Minibinder design against an Asp23/Gls24 family envelope stress response protein

The target was an Asp23/Gls24 family envelope stress response protein from Bacillota.

Target sequence: MIIKKTTALGDIAVNESVIAKAIIKSALEAGDRIFPATEKGKIIGTYKKIGTGDLSGHFEFEETGNKYKIVFYTVIIFGSSIKSVTETVLDELQNKMQTMFPEYGGELILKIVGVKSKNVAERNIEVKREYEPAG

Starting minibinder: GPEEFDADDYIELIKAFEELKNDPKKLSKFLLKFAKRFGMRIVEDGGKVKLIAPSGEVIIVLTDKSLVKKFLKVYKEYENQ

The two are predicted to dock like this:
């Protein structure tokens, strides 16, 4: 749920909204090619316009030991390179997470639940990235 | 508020704790500016200091006795301005 960063001087709480913002900011790197979605494939809006509240309940965050897991759902525009879009988003999200939590390993799961042209066509594609702690 | 509080702000906060760990006066000043920027409430409780978001969520807890003492002195000076 929430990661507590404990230091010798005190504790810093990293809440769900910080993770939601990291997802939004990272997805913006892919521009208009990717849309925030529910697990069932409903587009929530555009990453340019939504806030962390709009994403609440539509991504998953877990922390176990020194590893976190993020699952989020997207719809990708028809004709886009899945590889290019997902690498762009996951590279940025991994970088943000590793900067905040270099001591944690991570598992980032980007689920493509649809492809959009005029209407959304259902998909079930999972792109997973796993990595060891950076420091 | 914390809804405007993004990953870069958390990174800044974490780095401040690490980089200013031996300078409690500078860290205290940073934390007061940070709290003001995000509308945080400052509460002393049981020898600790809590910085609480407008939502009521506790974001920062200062637990080091030396830092708590210095923070409260700097905070009092800040309030008297």
């Amino acid at each position: 749920m929430i990661i507590k960063k404990t230091t010798a001087l005190g504790d810093i709480a990293v809440n769900e909204s910080v993770i939601a913002k990291a997802i939004i900011k990272s997805a913006l790197e892919a521009g208009d090619r990717i849309f925030p979605a529910t697990e069932k494939g409903k587009i929530i809006g555009t990453y340019k316009k939504i806030g962390t509240g709009d994403l609440s309940g539509h991504f998953e965050f877990e922390e176990t030991g020194n590893k976190y897991k993020i699952v989020f759902y997207t719809v990708i525009i028809f004709g886009s390179s899945i590889k290019s879009v997902t690498e762009t988003v996951l590279d940025e999200l991994q970088n943000k997470m590793q900067t905040m939590f270099p001591e944690y390993g991570g598992e980032l799961i980007l689920k493509i639940v649809g492809v959009k042209s005029k209407n959304v066509a259902e998909r079930n594609i999972e792109v997973k990235r796993e990595y060891e702690p950076a420091g | 508020g914390p809804e405007e509080f993004d990953a870069d702000d958390y990174i800044e906060l974490i780095k401040a704790f690490e980089e200013l760990k031996n300078d409690p006066k500078k860290l205290s000043k940073f934390l007061l500016k940070f709290a003001k920027r995000f509308g945080m409430r400052i509460v002393e409780d049981g020898g600790k200091v809590k910085l609480i978001a407008p939502s009521g969520e506790v974001i920062i807890v200062l637990t080091d006795k030396s830092l708590v003492k210095k923070f409260l002195k700097v905070y009092k000076e800040y309030e008297n301005q």

All structures and binding effects described here were predicted by computation, and none was measured.

1. Asp6Glu was neither favored nor disfavored by the calculation relative to the starting design, which served as the first reference. In a binder loop, Asp6 lay against the target's Lys21 and formed a salt bridge with its Lys25. Glutamate, longer by a methylene, kept the Lys21 contact but lost the salt bridge, at no apparent cost. The change was not kept.

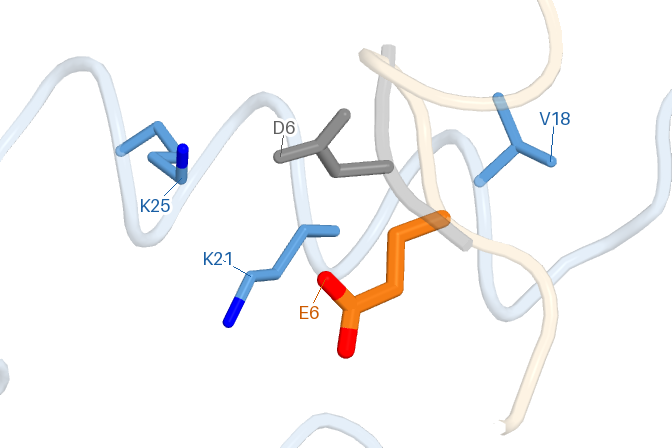
Asp6Glu near target Val18, Lys21 and Lys25, with the old side chain in gray, the new one in orange and target residues in blue. The close-ups each come from a single predicted structure, whose polar contacts are dashed; only those that persist from model to model count as bonds in the text.

2. Phe5Ser left the prediction about where it was. The binder's Phe5, in the same loop, only grazed the target's Val18, and the small, polar serine made no lasting contact with the target. The ring seemed to contribute little in this setting, and the reference stood.

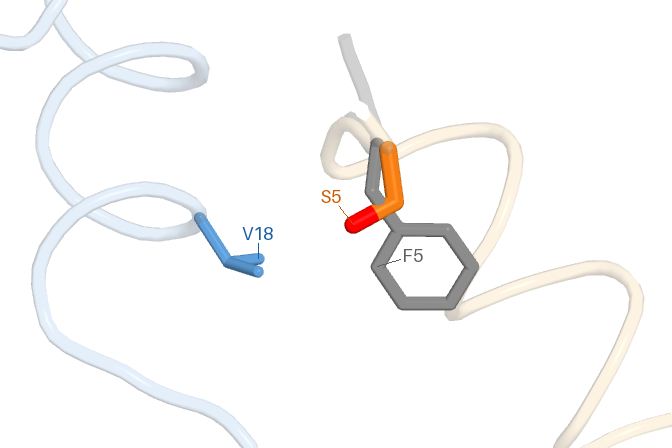
Phe5Ser beside target Val18.

3. The calculation was indifferent to Asp8Glu. Asp8, in the binder's first helix, formed a salt bridge with the target's Lys96. Glutamate preserved that pairing but also came close to the like charge of the target's Glu92. The extra length brought no new favorable partner, and aspartate stayed.

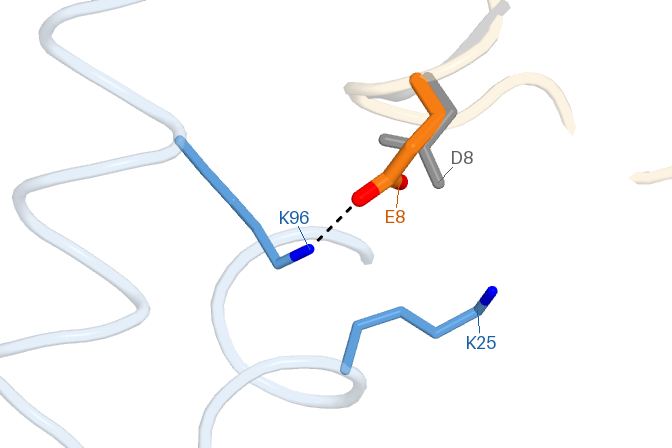
Asp8Glu with target Lys25 and Lys96.

4. Ile59Met came out about level with the reference. Position 59, in the binder's third strand, was hydrogen bonded backbone to backbone with the target's Ala13. Methionine maintained this bond and added a contact with the target's Asn15. A nonpolar side chain against a polar amide may offer little, and the change was dropped.

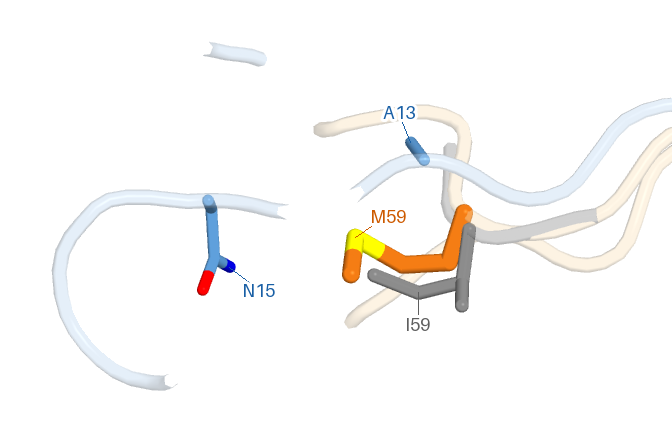
Ile59Met next to target Ala13 and Asn15.

5. Ala53Leu+Ile59Val was favored by the calculation. Binder loop position 53 had no persistent target contact as either alanine or leucine, while Val59 retained the backbone bond to the target's Ala13. Elsewhere, the binder's Ile14 gained a contact with the target's Ile12. A small adjustment in how the binder sat may have helped, but neither change was tested alone, so the credit could not be assigned. This candidate became the reference, carrying both changes.

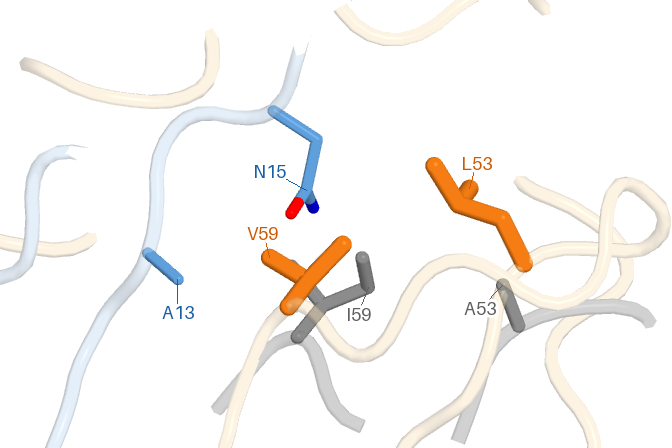
Ala53Leu+Ile59Val, shown with target Ala13 and Asn15.

6. Tyr10Ala was disfavored. From the binder's first helix, Tyr10 rested on a hydrophobic patch made of the target's Ile12, Val14, Met100 and Phe101. Alanine only brushed Val14 and Met100, probably leaving much of that surface uncovered. The binder's Asp8 picked up a salt bridge to target Lys96, and its Ile14 met target Met100, but these did not make up the loss. Tyrosine was retained.

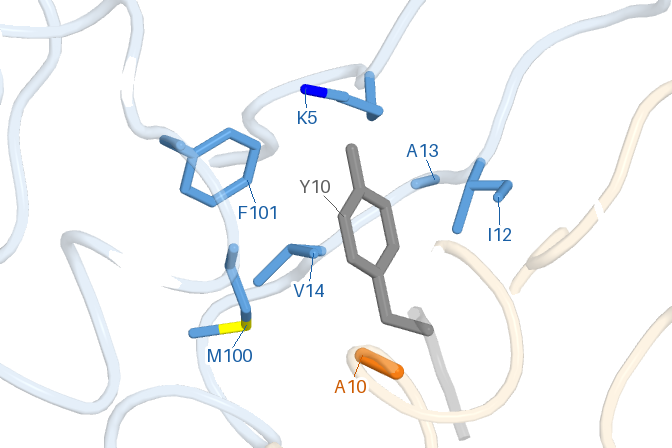
Tyr10Ala among target Lys5, Ile12, Ala13, Val14, Met100 and Phe101.

7. The calculation disfavored Val61Leu. Both residues, in the binder's third strand, made the same backbone hydrogen bond with the target's Asp11, so the contacts did not explain the result. One possibility is that valine, which branches at the beta carbon and generally suits strands, supported the local structure better. The reference kept Val61.

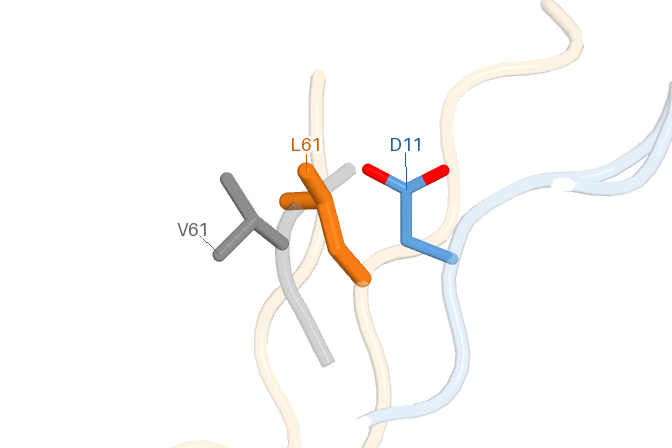
Val61Leu opposite target Asp11.

8. Leu62Glu was strongly disfavored. Leu62, the next residue along the binder's strand, had only slight contact with the target's Leu9 and Gly10, yet with glutamate the complex could not be modelled reliably. The leucine may have mattered mainly for the binder's own packing, where a buried charge would be costly. The candidate was discarded.

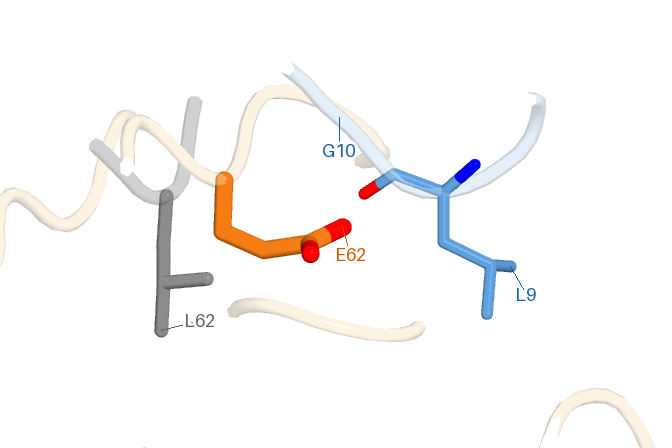
Leu62Glu near target Leu9 and Gly10.

9. Ile14Arg was strongly favored by the calculation. Ile14, in the binder's first helix, lay against the target's Lys5 and Ile12. Arginine kept those contacts, hydrogen bonded to the backbone of target Met100 and formed a salt bridge with target Glu103. Its long aliphatic stem could plausibly stand in for isoleucine while its charged tip reached polar partners at the rim of the hydrophobic patch. These gains apparently outweighed the nearby positive charge of Lys5, and Arg14 entered the reference.

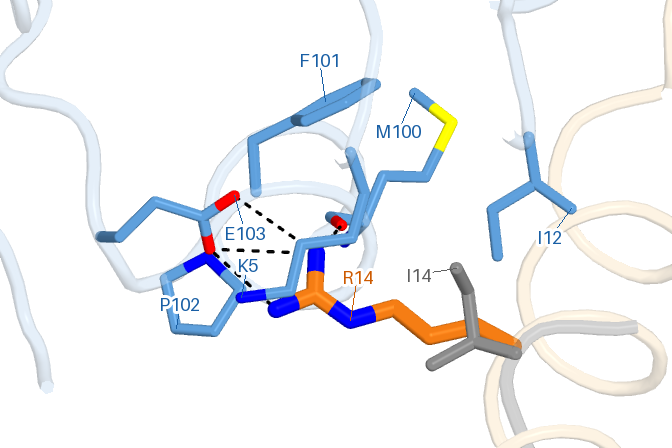
Ile14Arg with target Lys5, Ile12, Met100, Phe101, Pro102 and Glu103.

10. Tyr10Phe made no appreciable difference to the calculation. Phenylalanine at this binder position covered the same target residues as tyrosine: Ile12, Ala13, Val14, Met100 and Phe101. Taken with the alanine candidate, this suggested that the ring did the work and the hydroxyl was dispensable. Tyr10 remained in place.

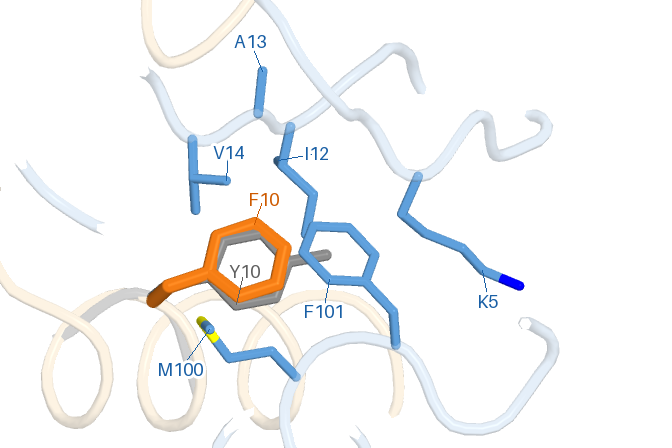
Tyr10Phe among target Lys5, Ile12, Ala13, Val14, Met100 and Phe101.

11. The calculation favored Glu57Asp. In a binder loop, Glu57 touched the target's Asn15 and hydrogen bonded to its Ser17. The shorter aspartate stayed against Asn15 and moved its hydrogen bond to that residue. The binder's Glu4 also gained a hydrogen bond to target Thr52 and its Val59 settled against target Ala13, while its Val58 lost a backbone hydrogen bond to Asn15. The benefit may have come from this wider reseating as much as from the new side chain. Asp57 was carried forward.

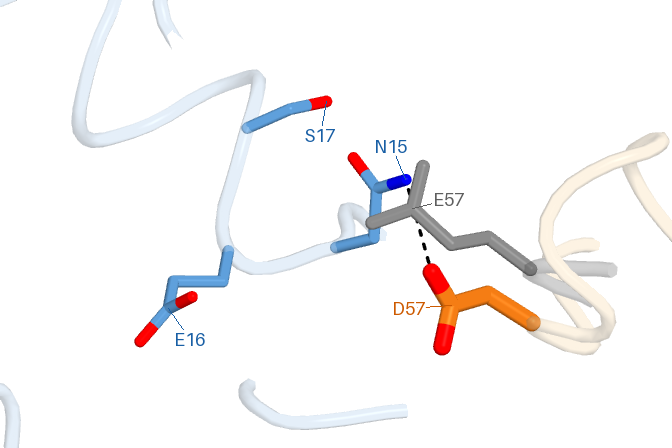
Glu57Asp beside target Asn15, Glu16 and Ser17.

12. Asp6Glu, repeated on the current reference, was favored this time. Here the binder's Asp6 had only its salt bridge with the target's Lys25. Glutamate held that bridge and also lay along target Lys21, whereas in the first candidate it had lost the bridge. The intervening changes may have positioned the loop so that a longer side chain could engage both lysines, a sign that a neutral change can be worth revisiting. The reference took on Glu6.

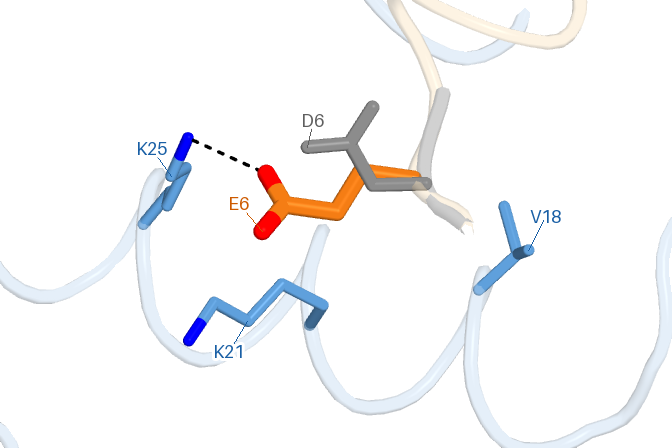
Asp6Glu with target Val18, Lys21 and Lys25.

13. Glu4Asp was neither favored nor disfavored. The binder's Glu4, in the loop before the first helix, formed a salt bridge with the target's Lys21 and a hydrogen bond with its Thr52. Aspartate had no sustained target contact, although the binder's Val61 gained one with target Met1. Polar interactions near a chain end may be worth little because water competes for them. Glu4 stayed.

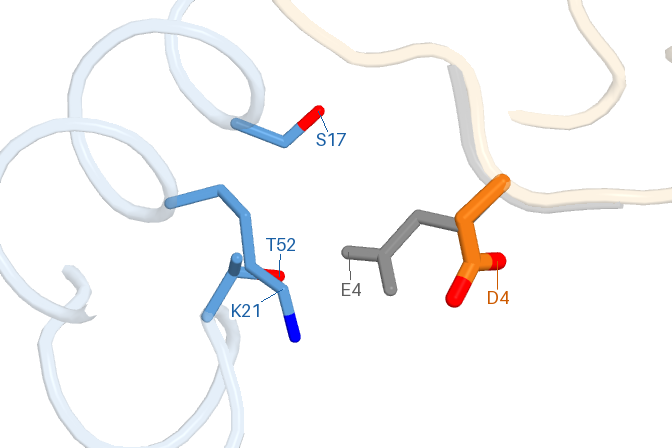
Glu4Asp near target Ser17, Lys21 and Thr52.

14. Ile11His+Asp57Ser was strongly disfavored by the calculation. Ile11, in the binder's first helix, had nestled against the target's Thr99 and Met100. Histidine still touched Thr99 and hydrogen bonded to its backbone, but no longer met Met100. At binder position 57, serine had only a backbone hydrogen bond to target Asn15 in place of aspartate's contacts. The binder's Arg14 also came away from target Ile12 and Pro102, and its Val59 from the surface of target Ala13, while its Glu4 gained close contact with target Lys21. Lost nonpolar contact was a plausible cause, but the changes could not be judged separately. Neither was kept.

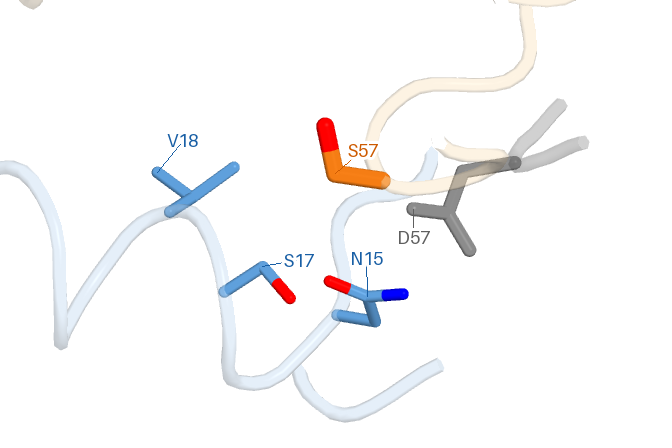
Asp57Ser with target Asn15, Ser17 and Val18, the old binder being superimposed on the new pose.

15. The calculation strongly disfavored Tyr10Arg. The binder's tyrosine had covered target Ile12, Ala13, Val14, Met100 and Phe101, and with arginine no dependable binding arrangement emerged. Unlike position 14 at the rim, position 10 faced the hydrophobic patch itself, which probably could not accommodate a charge. This agreed with the earlier preference for an aromatic ring, and the reference was unchanged.

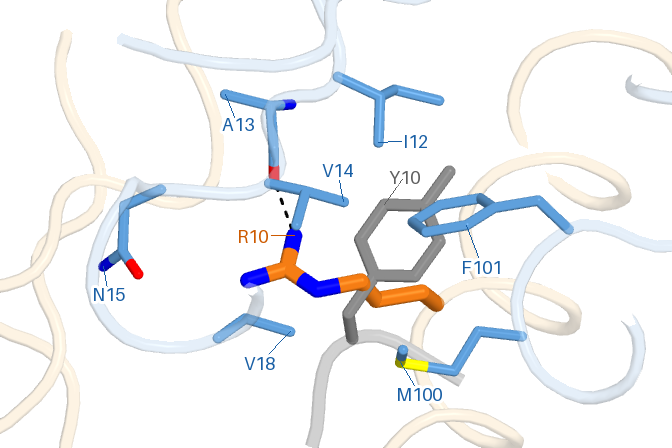
Tyr10Arg among target Ile12, Ala13, Val14, Asn15, Val18, Met100 and Phe101.

16. Phe5Tyr drew no preference from the calculation. The binder's Phe5 by now sat against the target's Val18. Tyrosine kept that contact and added a hydrogen bond to the backbone of target Ala13, perhaps only repaying the cost of taking its hydroxyl out of water. As with serine earlier, the position appeared tolerant, and phenylalanine was left in.

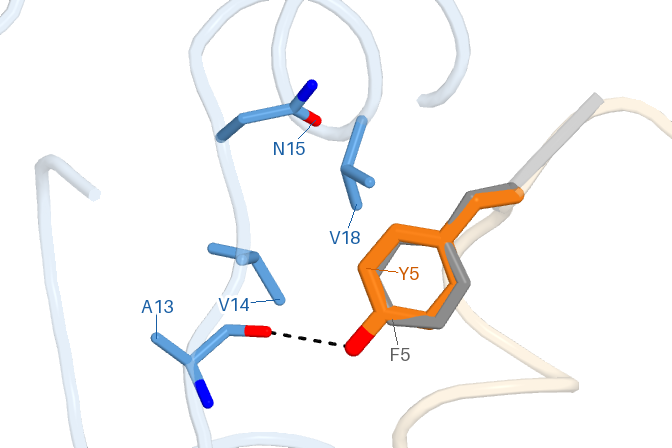
Phe5Tyr with target Ala13, Val14, Asn15 and Val18.

17. Leu27Gln was strongly disfavored. Leu27, in the binder's second helix, made only glancing contact with the target's Leu9, but the glutamine candidate could not be placed on the target with confidence. So slight a contact hardly explained the result. The polar amide may instead have disturbed the binder's core or the nonpolar surroundings of target Leu9. Leucine was retained.

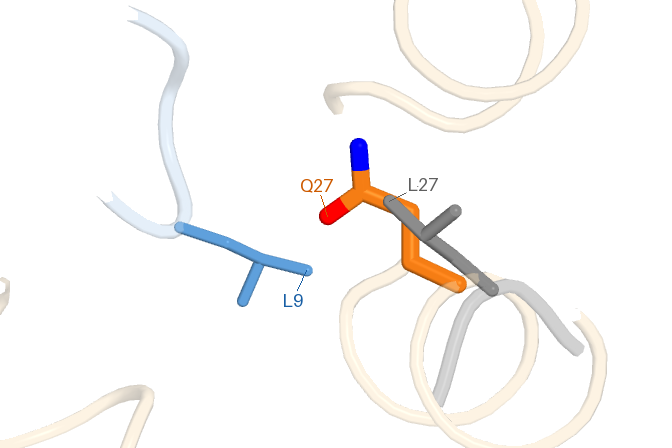
Leu27Gln near target Leu9.

The best design overall was candidate 12, which carried Asp6Glu+Ile14Arg+Ala53Leu+Glu57Asp+Ile59Val. The calculation strongly favored it over the starting design and predicted its interface with confidence.

Final minibinder: GPEEFEADDYIELRKAFEELKNDPKKLSKFLLKFAKRFGMRIVEDGGKVKLILPSGDVVIVLTDKSLVKKFLKVYKEYENQ

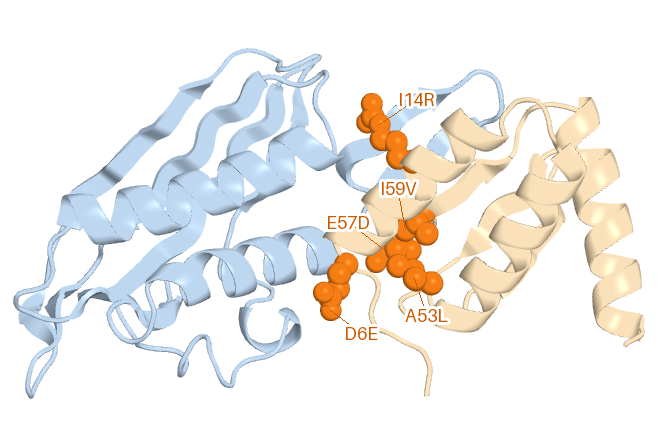
The final complex, with the target in pale blue, the binder in pale orange and side chains that differ from the start as orange spheres.

The predictions favored a binder that paired with the target's strand and covered the hydrophobic surface beside it. Binder Val59 and Val61 bonded through their backbones to target Ala13 and Asp11, and binder Thr63 and Asp64 continued the pairing at target Leu9. Valine was preferred to leucine at binder position 61. The binder's first helix supplied most of the nonpolar cover, with an aromatic ring at position 10, either tyrosine or phenylalanine, over target Ile12, Val14, Met100 and Phe101. Binder Ala7 and Ile11 met target Met100, Leu13 and Phe17 met target Ile12, and Phe17 and Leu67 met target Leu9, though none of these was varied alone.

At the edges, the predictions favored charged side chains of suitable length: arginine at binder position 14 to reach target Glu103 and the Met100 backbone, aspartate at 57 for target Asn15 and, once the other changes were present, glutamate at 6 for target Lys21 and Lys25. Binder positions 4, 5 and 8 tolerated the changes tried. The predictions argued against a small or charged residue at binder position 10, against Ile11His+Asp57Ser as a pair, and against polar replacements for binder Leu27 and Leu62, despite how little those leucines touched the target.